The target is a bacterial SpoIIAA-like protein.

Target sequence: MMKLMSDLPDDVLGIVAEGKITPADYETVLIPAVDKLLEQNEKIKIIYQLAENFENFDVSAMIDDSKIGMKHLAQWDKVALVSNHRTINTFVKFFSYLMPCEVRVFANDSLLAAKQWIVL

Starting minibinder: SALEDAKQEAKDALKDPSKTKKERRKAFNKLLKLAKDTVDDEEEGEAAVNVARFLWFLLRGNQ

Predicted complex (target, then binder):
């Protein structure tokens, strides 16, 4: 399940991922929210929080790279991963140098620091 | 090490304008496999790989 965070700037998308993330979460929550932000912004930022009960993405039905399903090409400025999942955090930190934008990892109790960093 | 060499190969492929999307994705997938092999717990490794693939998809999607 994906839930949207409230009270964020109009160029920042906030998401909380709980349990297993399905293609339906991607199609009904993530893509519409991204498309809405891109209506008024050329570049957007994301805070992506993994809840303690986060389990996995269901990648068996993950969208083909050529079919992102968004009305607009997303241009990402910054990504904050907010997570207490050690192995996931280590992978994201390890891969951050390969990403086309700034990616930082915060613990769940540092969500405020992530919100402060994302607007810099 | 093989992991650090694969990381450098992926970085070089991303910077090389002569590389195709497929070549960059192949380099990334090779790196993911080597990184997953360092994780003893299969479920944790699989979840970490899937989050990294999701971020790659989200951030590099139309490249």
């Amino acid at each position: 399940m994906m839930k949207l965070m409230s009270d964020l700037p109009d160029d920042v998308l906030g998401i909380v991922a709980e349990g297993k993330i399905t293609p339906a979460d991607y199609e009904t929550v993530l893509i519409p929210a991204v498309d809405k932000l891109l209506e008024q912004n050329e570049k957007i930022k994301i805070i992506y929080q993994l809840a303690e009960n986060f389990e996995n993405f269901d990648v068996s039905a993950m969208i083909d790279d050529s079919k992102i399903g968004m009305k607009h090409l997303a241009q990402w400025d910054k990504v904050a991963l907010v997570s207490n999942h050690r192995t996931i955090n280590t992978f994201v930190k390890f891969f951050s140098y390969l990403m086309p934008c700034e990616v930082r990892v915060f613990a769940n109790d540092s969500l405020l620091a992530a919100k402060q960093w994302i607007v810099l | 090490s093989a992991l650090e060499d694969a990381k450098q190969e992926a970085k070089d492929a991303l910077k090389d304008p002569s590389k195709t999307k497929k070549e960059r994705r192949k380099a990334f997938n090779k790196l993911l496999k080597l990184a997953k092999d360092t994780v003893d717990d299969e479920e944790e490794g699989e979840a970490a790989v899937n989050v990294a693939r999701f971020l790659w998809f989200l951030l590099r999607g139309n490249q």

All structures and binding effects described here are computed predictions, not laboratory measurements.

## Trial 1

Q: Would the binder substitutions p.Leu3Lys and p.Lys7Tyr disrupt binding?

A: No, predicted binding looks undisturbed, and the starting design remains the reference, the best design so far. In helix 1, position 3 lets go of target Phe94, while position 7 keeps that contact but loses target Tyr97.

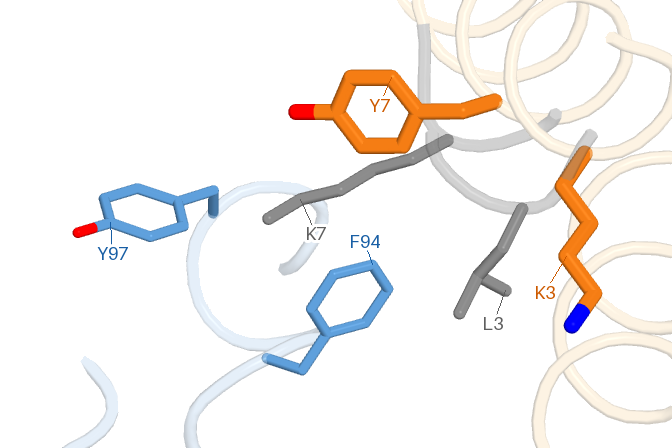
Substitutions p.Leu3Lys and p.Lys7Tyr, with old side chains gray, new ones orange, and target Phe94 and Tyr97 blue. The close-ups each come from a single predicted structure, whose polar contacts are dashed; the description keeps to bonds found in a majority of the models.

## Trial 2

Q: I need a binder at least as good as the reference. Does p.Leu14Ile with p.Leu55Ala clear that bar?

A: No, it is predicted to fall short. Ile14 in helix 1 still meets target Leu98, but Ala55 in helix 3 no longer reaches target Val92. That lost hydrophobic packing is the likelier cause.

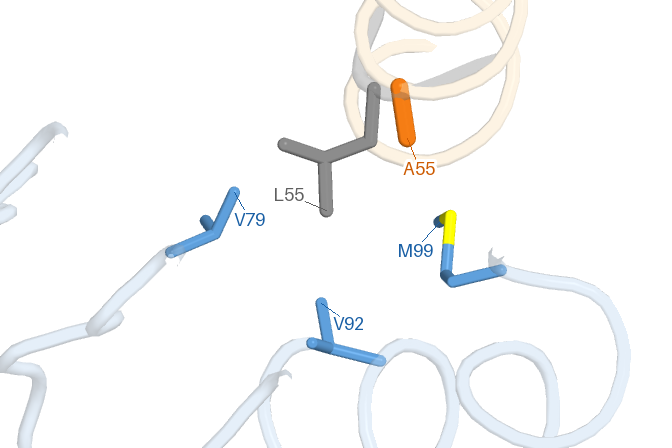
Substitution p.Leu55Ala with target Val79, Val92 and Met99.

## Trial 3

Q: Do p.Lys7Tyr and p.Arg60Tyr enhance binding?

A: Yes, predicted binding improves, and both enter the reference. Binder Tyr7 lies against target Phe94 and Leu98, hydrogen-bonding to the former's backbone. In helix 3, where Arg60 has no stable partner, Tyr60 rests on target Met99 and Pro100 and bonds to the target's Leu98 backbone. Tyrosine plausibly suits this mix of nonpolar side chains and accessible backbone.

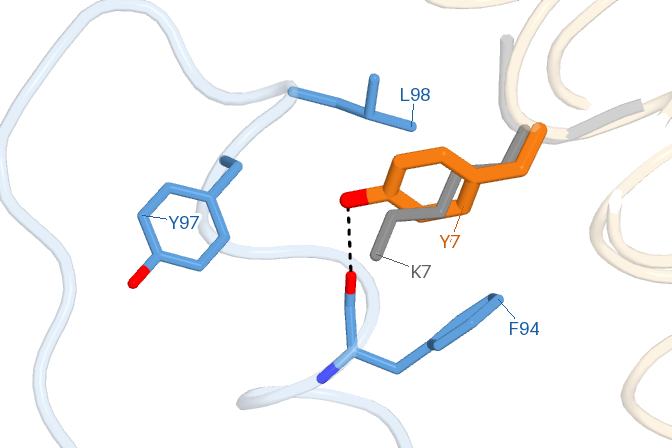
Substitution p.Lys7Tyr with target Phe94, Tyr97 and Leu98.

## Trial 4

Q: After p.Ala52Glu and p.Tyr60Phe, does the binder bind more or less avidly?

A: Far less avidly, the prediction suggests, and its pose shifts. Position 52 in helix 3 loses target Phe95, while position 60 loses its packing and hydrogen bond. Both a charge beside a hydrophobic ring and the missing hydroxyl could contribute.

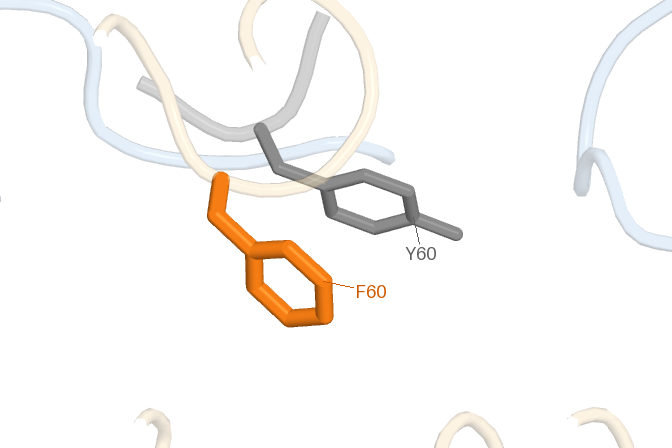
Substitution p.Tyr60Phe, with the old binder overlaid on the new pose and no target residue near enough to draw.

## Trial 5

Q: Would p.Leu31Ala and p.Trp56Tyr disrupt binding?

A: No, they enhance modelled binding and are carried forward. Position 31 in helix 2 still touches target Phe95, and position 56 in helix 3 still grazes target Met99. Binder Tyr7 and Ala35 gain contact with target Phe95 as binder Ala52 loses it, so smaller side chains may let that ring settle differently.

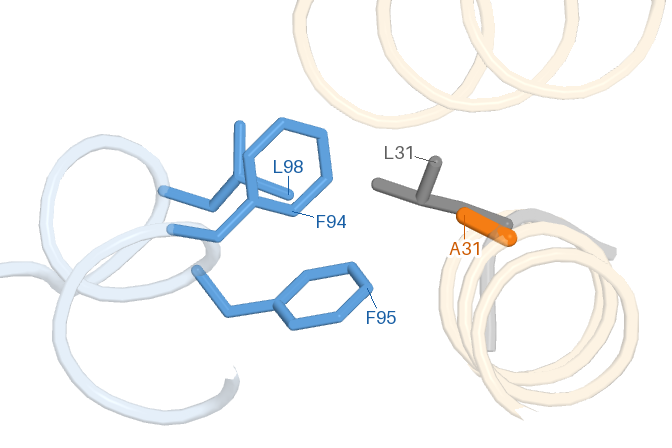
Substitution p.Leu31Ala with target Phe94, Phe95 and Leu98.

## Trial 6

Q: Is a variant with p.Val49Ala and p.Leu59Val at least as good as the reference?

A: Yes, it is a predicted match, though it is not adopted. In helix 3, position 49 stays at the fringe of target Phe91. The shorter Val59 keeps target Met99 and Pro100 but gives up Trp76, Val79 and Cys101, with no evident net cost to the pair.

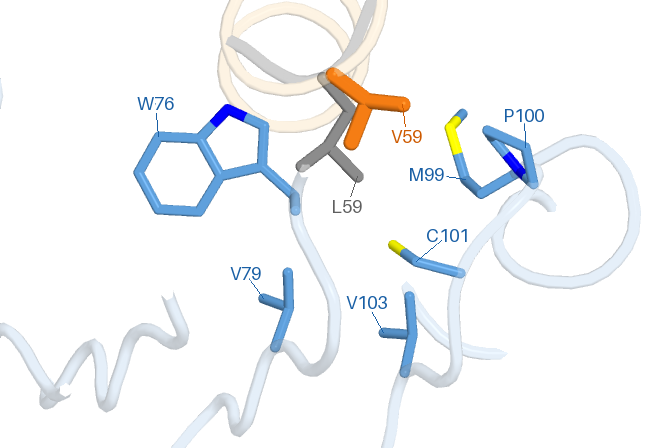
Substitution p.Leu59Val with target Trp76, Val79, Met99, Pro100 and Cys101.

## Trial 7

Q: Do p.Phe28Gln and p.Leu32Phe enhance binding?

A: No, they sharply reduce predicted binding. In helix 2, Phe28 spans target Phe95, Leu98 and Met99, whereas polar Gln28 holds none of them. Position 32 retains target Phe95, so uncovering this hydrophobic patch is the likelier problem.

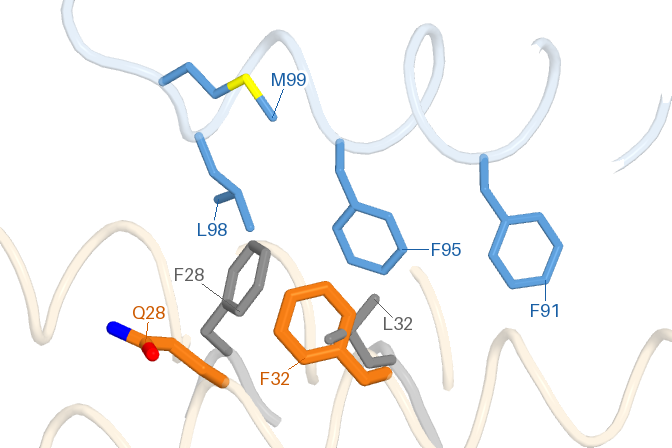
Substitutions p.Phe28Gln and p.Leu32Phe with target Phe91, Phe95, Leu98 and Met99.

## Trial 8

Q: After p.Phe57Tyr and p.Leu59Ile, is binding more or less avid?

A: Apparently neither; computed binding looks unchanged, and the reference stands. In helix 3, position 57 trades target Met62 for another nonpolar partner, Ile63. Binder Ile59 keeps leucine's contacts except target Trp76.

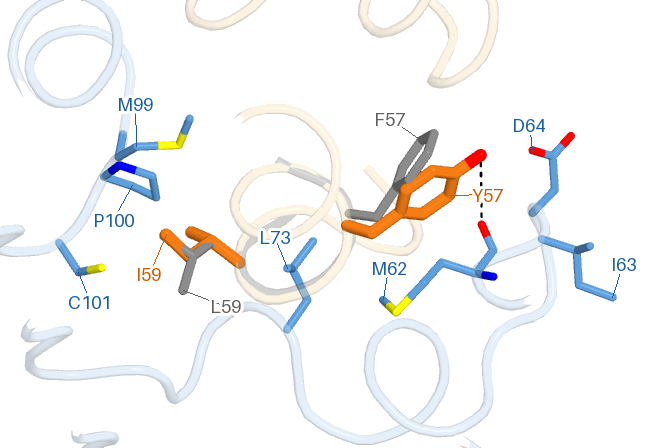
Substitutions p.Phe57Tyr and p.Leu59Ile with target Met62, Ile63, Met99, Pro100 and Cys101.

## Trial 9

Q: Would p.Leu55Val and p.Asn62Asp disrupt binding?

A: Yes, severe disruption is predicted. The shorter Val55 meets target Met99 instead of Val92, and binder Asn50 loses its bond to the target's Phe57 backbone. Asp62, in the binder's tail, brings a negative charge near target Asp65, which may add repulsion.

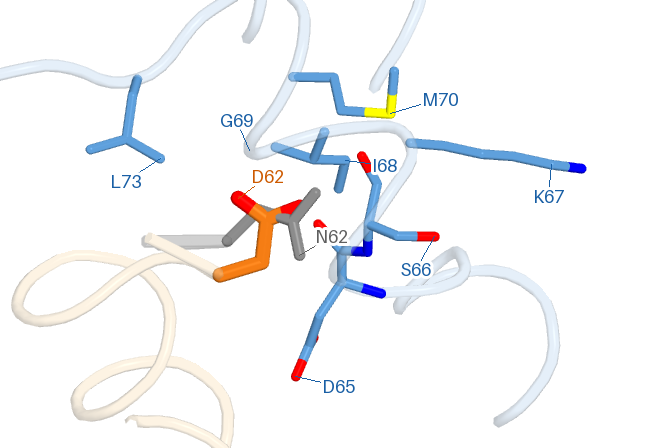
Substitution p.Asn62Asp with target Asp65, Ile68, Met70 and Leu73.

## Trial 10

Q: I need to at least match the reference. Does p.Ala47Leu with p.Tyr60Lys manage that?

A: No, its modelled binding falls short. Leu47 in helix 3 adds target Phe54, Glu55 and Asn56 to its contacts, but binder Asn50 loses its hydrogen bond to that asparagine. Binder Lys60 also forfeits all of tyrosine's interactions. The losses seem to outweigh the extra packing.

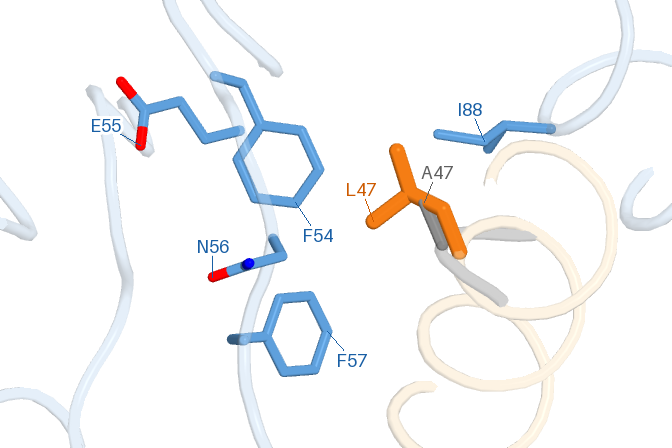
Substitution p.Ala47Leu with target Phe54, Glu55, Asn56 and Ile88.

## Trial 11

Q: Do p.Val51Ser and p.Leu59Asn enhance binding?

A: No, predicted binding is essentially unaltered, and neither is kept. Ser51 in helix 3 retains target Ile88 and swaps target Phe54 for Phe57. Binder Asn59 holds only target Met99 and Pro100, so even a polar residue appears tolerable there in this pairing.

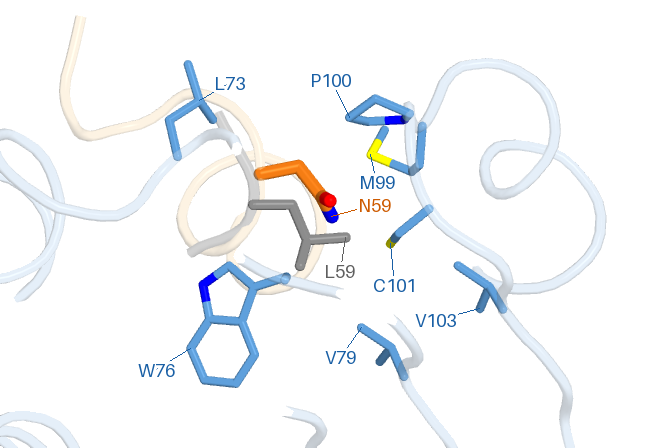
Substitution p.Leu59Asn with target Trp76, Val79, Met99, Pro100 and Cys101.

## Trial 12

Q: After p.Phe28Leu and p.Arg53Ser, does the binder bind more or less avidly?

A: Less avidly, by prediction. Binder Leu28 keeps target Phe95 but misses Leu98 and Met99, while position 53 in helix 3 loses only a glancing contact with target Val59. Position 28 probably needs breadth as well as hydrophobicity.

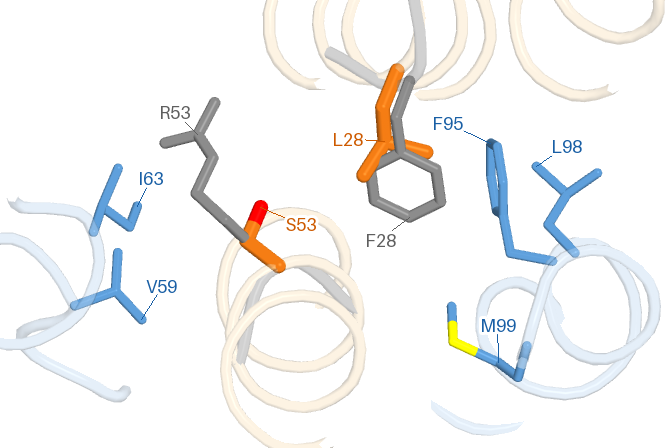
Substitutions p.Phe28Leu and p.Arg53Ser with target Val59, Phe95, Leu98 and Met99.

## Trial 13

Q: Would p.Val49Ala and p.Val51Ser disrupt binding?

A: No, they enhance predicted binding and join the reference. Binder Ala49 remains peripheral, and Ser51 again meets target Phe57 and Ile88. Binder Ala52, Arg53 and Asn62 gain target Phe95, Val59 and Met70, respectively, perhaps because helix 3 seats better. In trials 6 and 11, replacing binder Leu59 may have masked a benefit, or these substitutions may need each other.

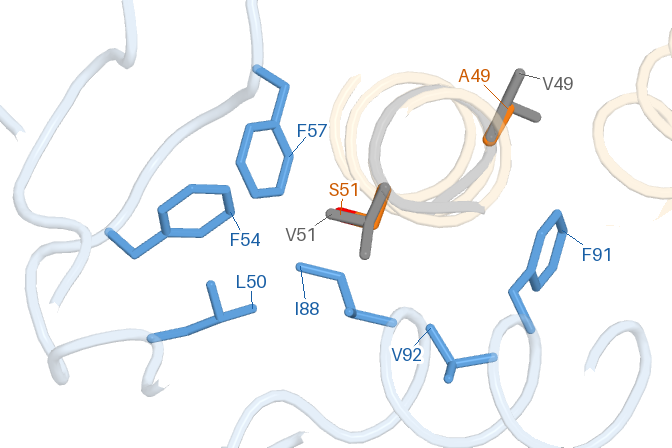
Substitutions p.Val49Ala and p.Val51Ser with target Phe54, Phe57, Ile88 and Phe91.

## Trial 14

Q: Does p.Phe28Leu with p.Leu59Tyr clear the bar set by the reference?

A: No, it is predicted to fall far short. Binder Leu28 again misses target Leu98 and Met99. The bulkier Tyr59 loses target Val79, and its neighbour Tyr60 loses the bond to the target's Leu98 backbone, possibly compounding the damage.

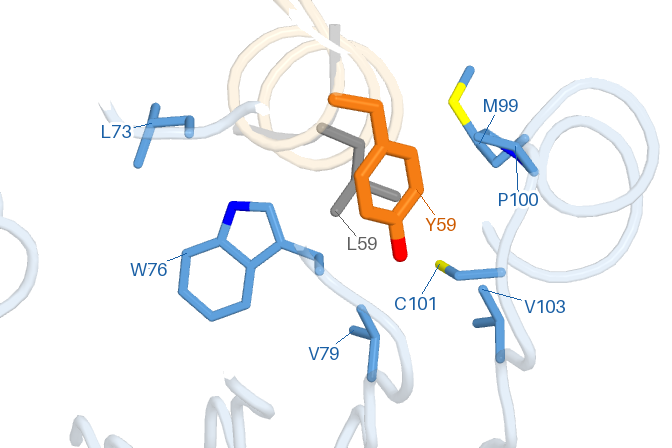
Substitution p.Leu59Tyr with target Trp76, Val79, Met99, Pro100 and Cys101.

## Trial 15

Q: Do p.Glu44Phe and p.Arg53Tyr enhance binding?

A: No, predicted binding is greatly reduced. In the reference's helix 3, Glu44 skims target Thr87, while Arg53 lies along target Val59 and Met62 and bonds to the latter's backbone. The variant cannot be placed reliably, so no new contacts explain the drop.

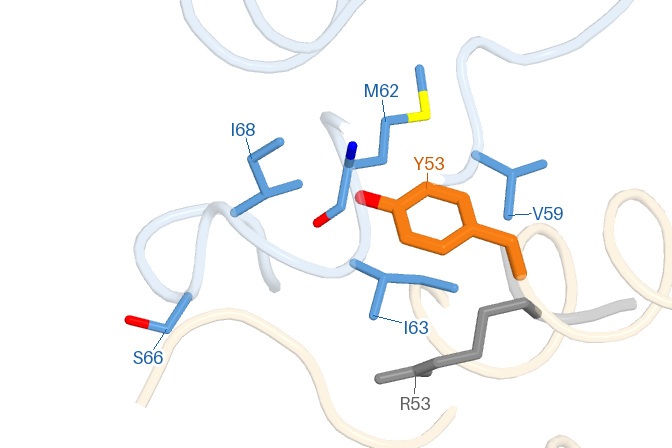
Substitution p.Arg53Tyr with target Val59, Met62 and Ile63.

## Trial 16

Q: After p.Ala31Tyr and p.Leu59Ile, is binding more or less avid?

A: Much less avid, as modelled. Binder Tyr31 brushes target Phe94 instead of Phe95, and binder Ile59 loses target Val79. Binder Tyr7 and Leu32 lose target Phe95, and binder Phe28 loses target Met99. Since Ile59 is tolerated in trial 8, crowding by Tyr31 is the stronger suspect.

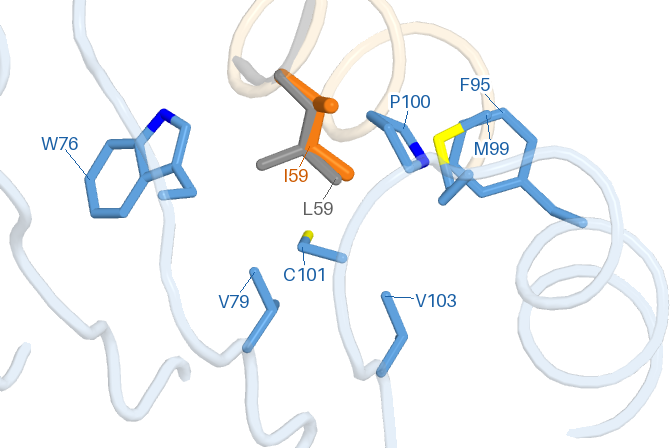
Substitution p.Leu59Ile with target Trp76, Val79, Phe95 and Met99.

## Trial 17

Q: Would p.Glu46His and p.Ala48Val disrupt binding?

A: Yes, computed binding is badly disrupted. In the reference's helix 3, Glu46 hardly reaches target Asn56, whereas Ala48 nestles among target Thr87, Ile88 and Phe91. Valine may be too large there, but without a trustworthy pose this is conjecture.

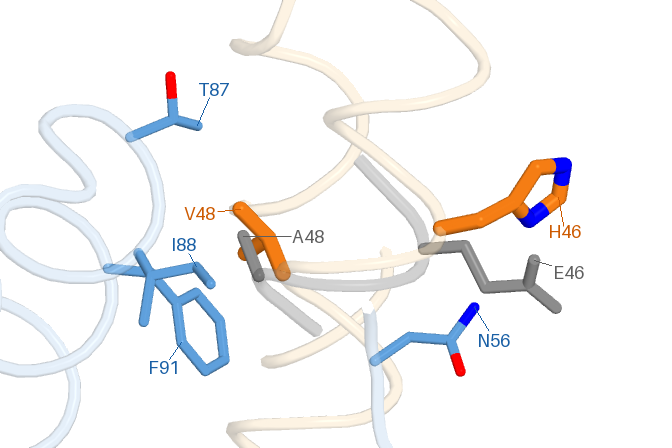
Substitutions p.Glu46His and p.Ala48Val with target Asn56, Thr87, Ile88 and Phe91.

## Trial 18

Q: I need a binder no worse than the reference. Does p.Leu32Val with p.Arg53Gln qualify?

A: Yes, it matches in predicted binding, and the reference stays. Binder Val32 preserves the contact with target Phe95. Binder Gln53 keeps target Val59 and exchanges Met62 for Ile63, suggesting that arginine's backbone hydrogen bond is dispensable.

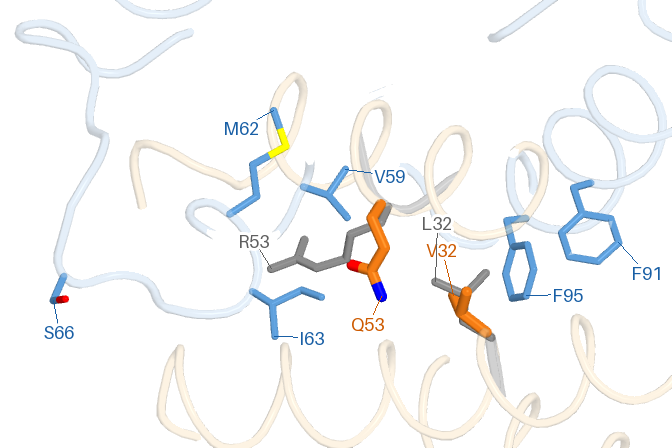
Substitutions p.Leu32Val and p.Arg53Gln with target Val59, Met62, Ile63 and Phe95.

## The resulting design

The best design comes from trial 13 and is predicted to bind far better than the start. It carries p.Lys7Tyr, p.Leu31Ala, p.Val49Ala, p.Val51Ser, p.Trp56Tyr and p.Arg60Tyr.

Final sequence: SALEDAYQEAKDALKDPSKTKKERRKAFNKALKLAKDTVDDEEEGEAAANSARFLYFLLYGNQ

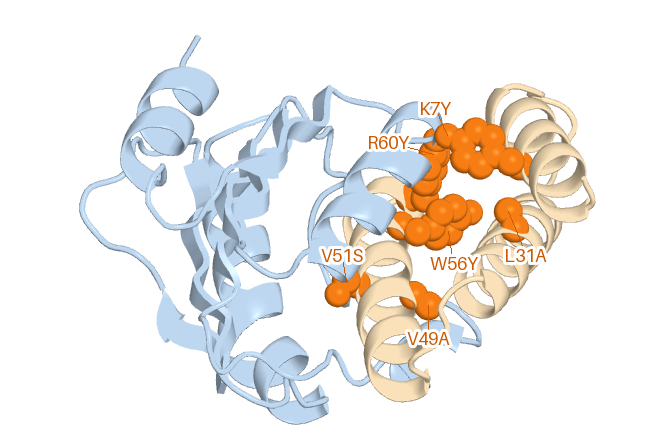
The final complex, with the target pale blue, the binder pale orange and substituted side chains as orange spheres.

The predictions favor aromatic cover for the target's hydrophobic stretch from Phe94 to Pro100: phenylalanine at binder position 28, and tyrosines at 7 and 60 that also hydrogen-bond to the target backbone. They favor leucine at binder position 55 and small residues at 31, 48, 49, 51 and 52, although paired substitutions leave individual credit uncertain. Binder Asn50 supplies hydrogen bonds, and binder Phe54 and Leu58 broad nonpolar packing, but none of these is varied.

Binder positions 32, 53, 57 and 59 accept some change, with leucine making the widest contact at 59. The predictions argue against shrinking 28 or 55, replacing Tyr60, adding bulk at 31 or 48, placing acidic residues at 52 or 62, and pairing aromatics at 44 and 53.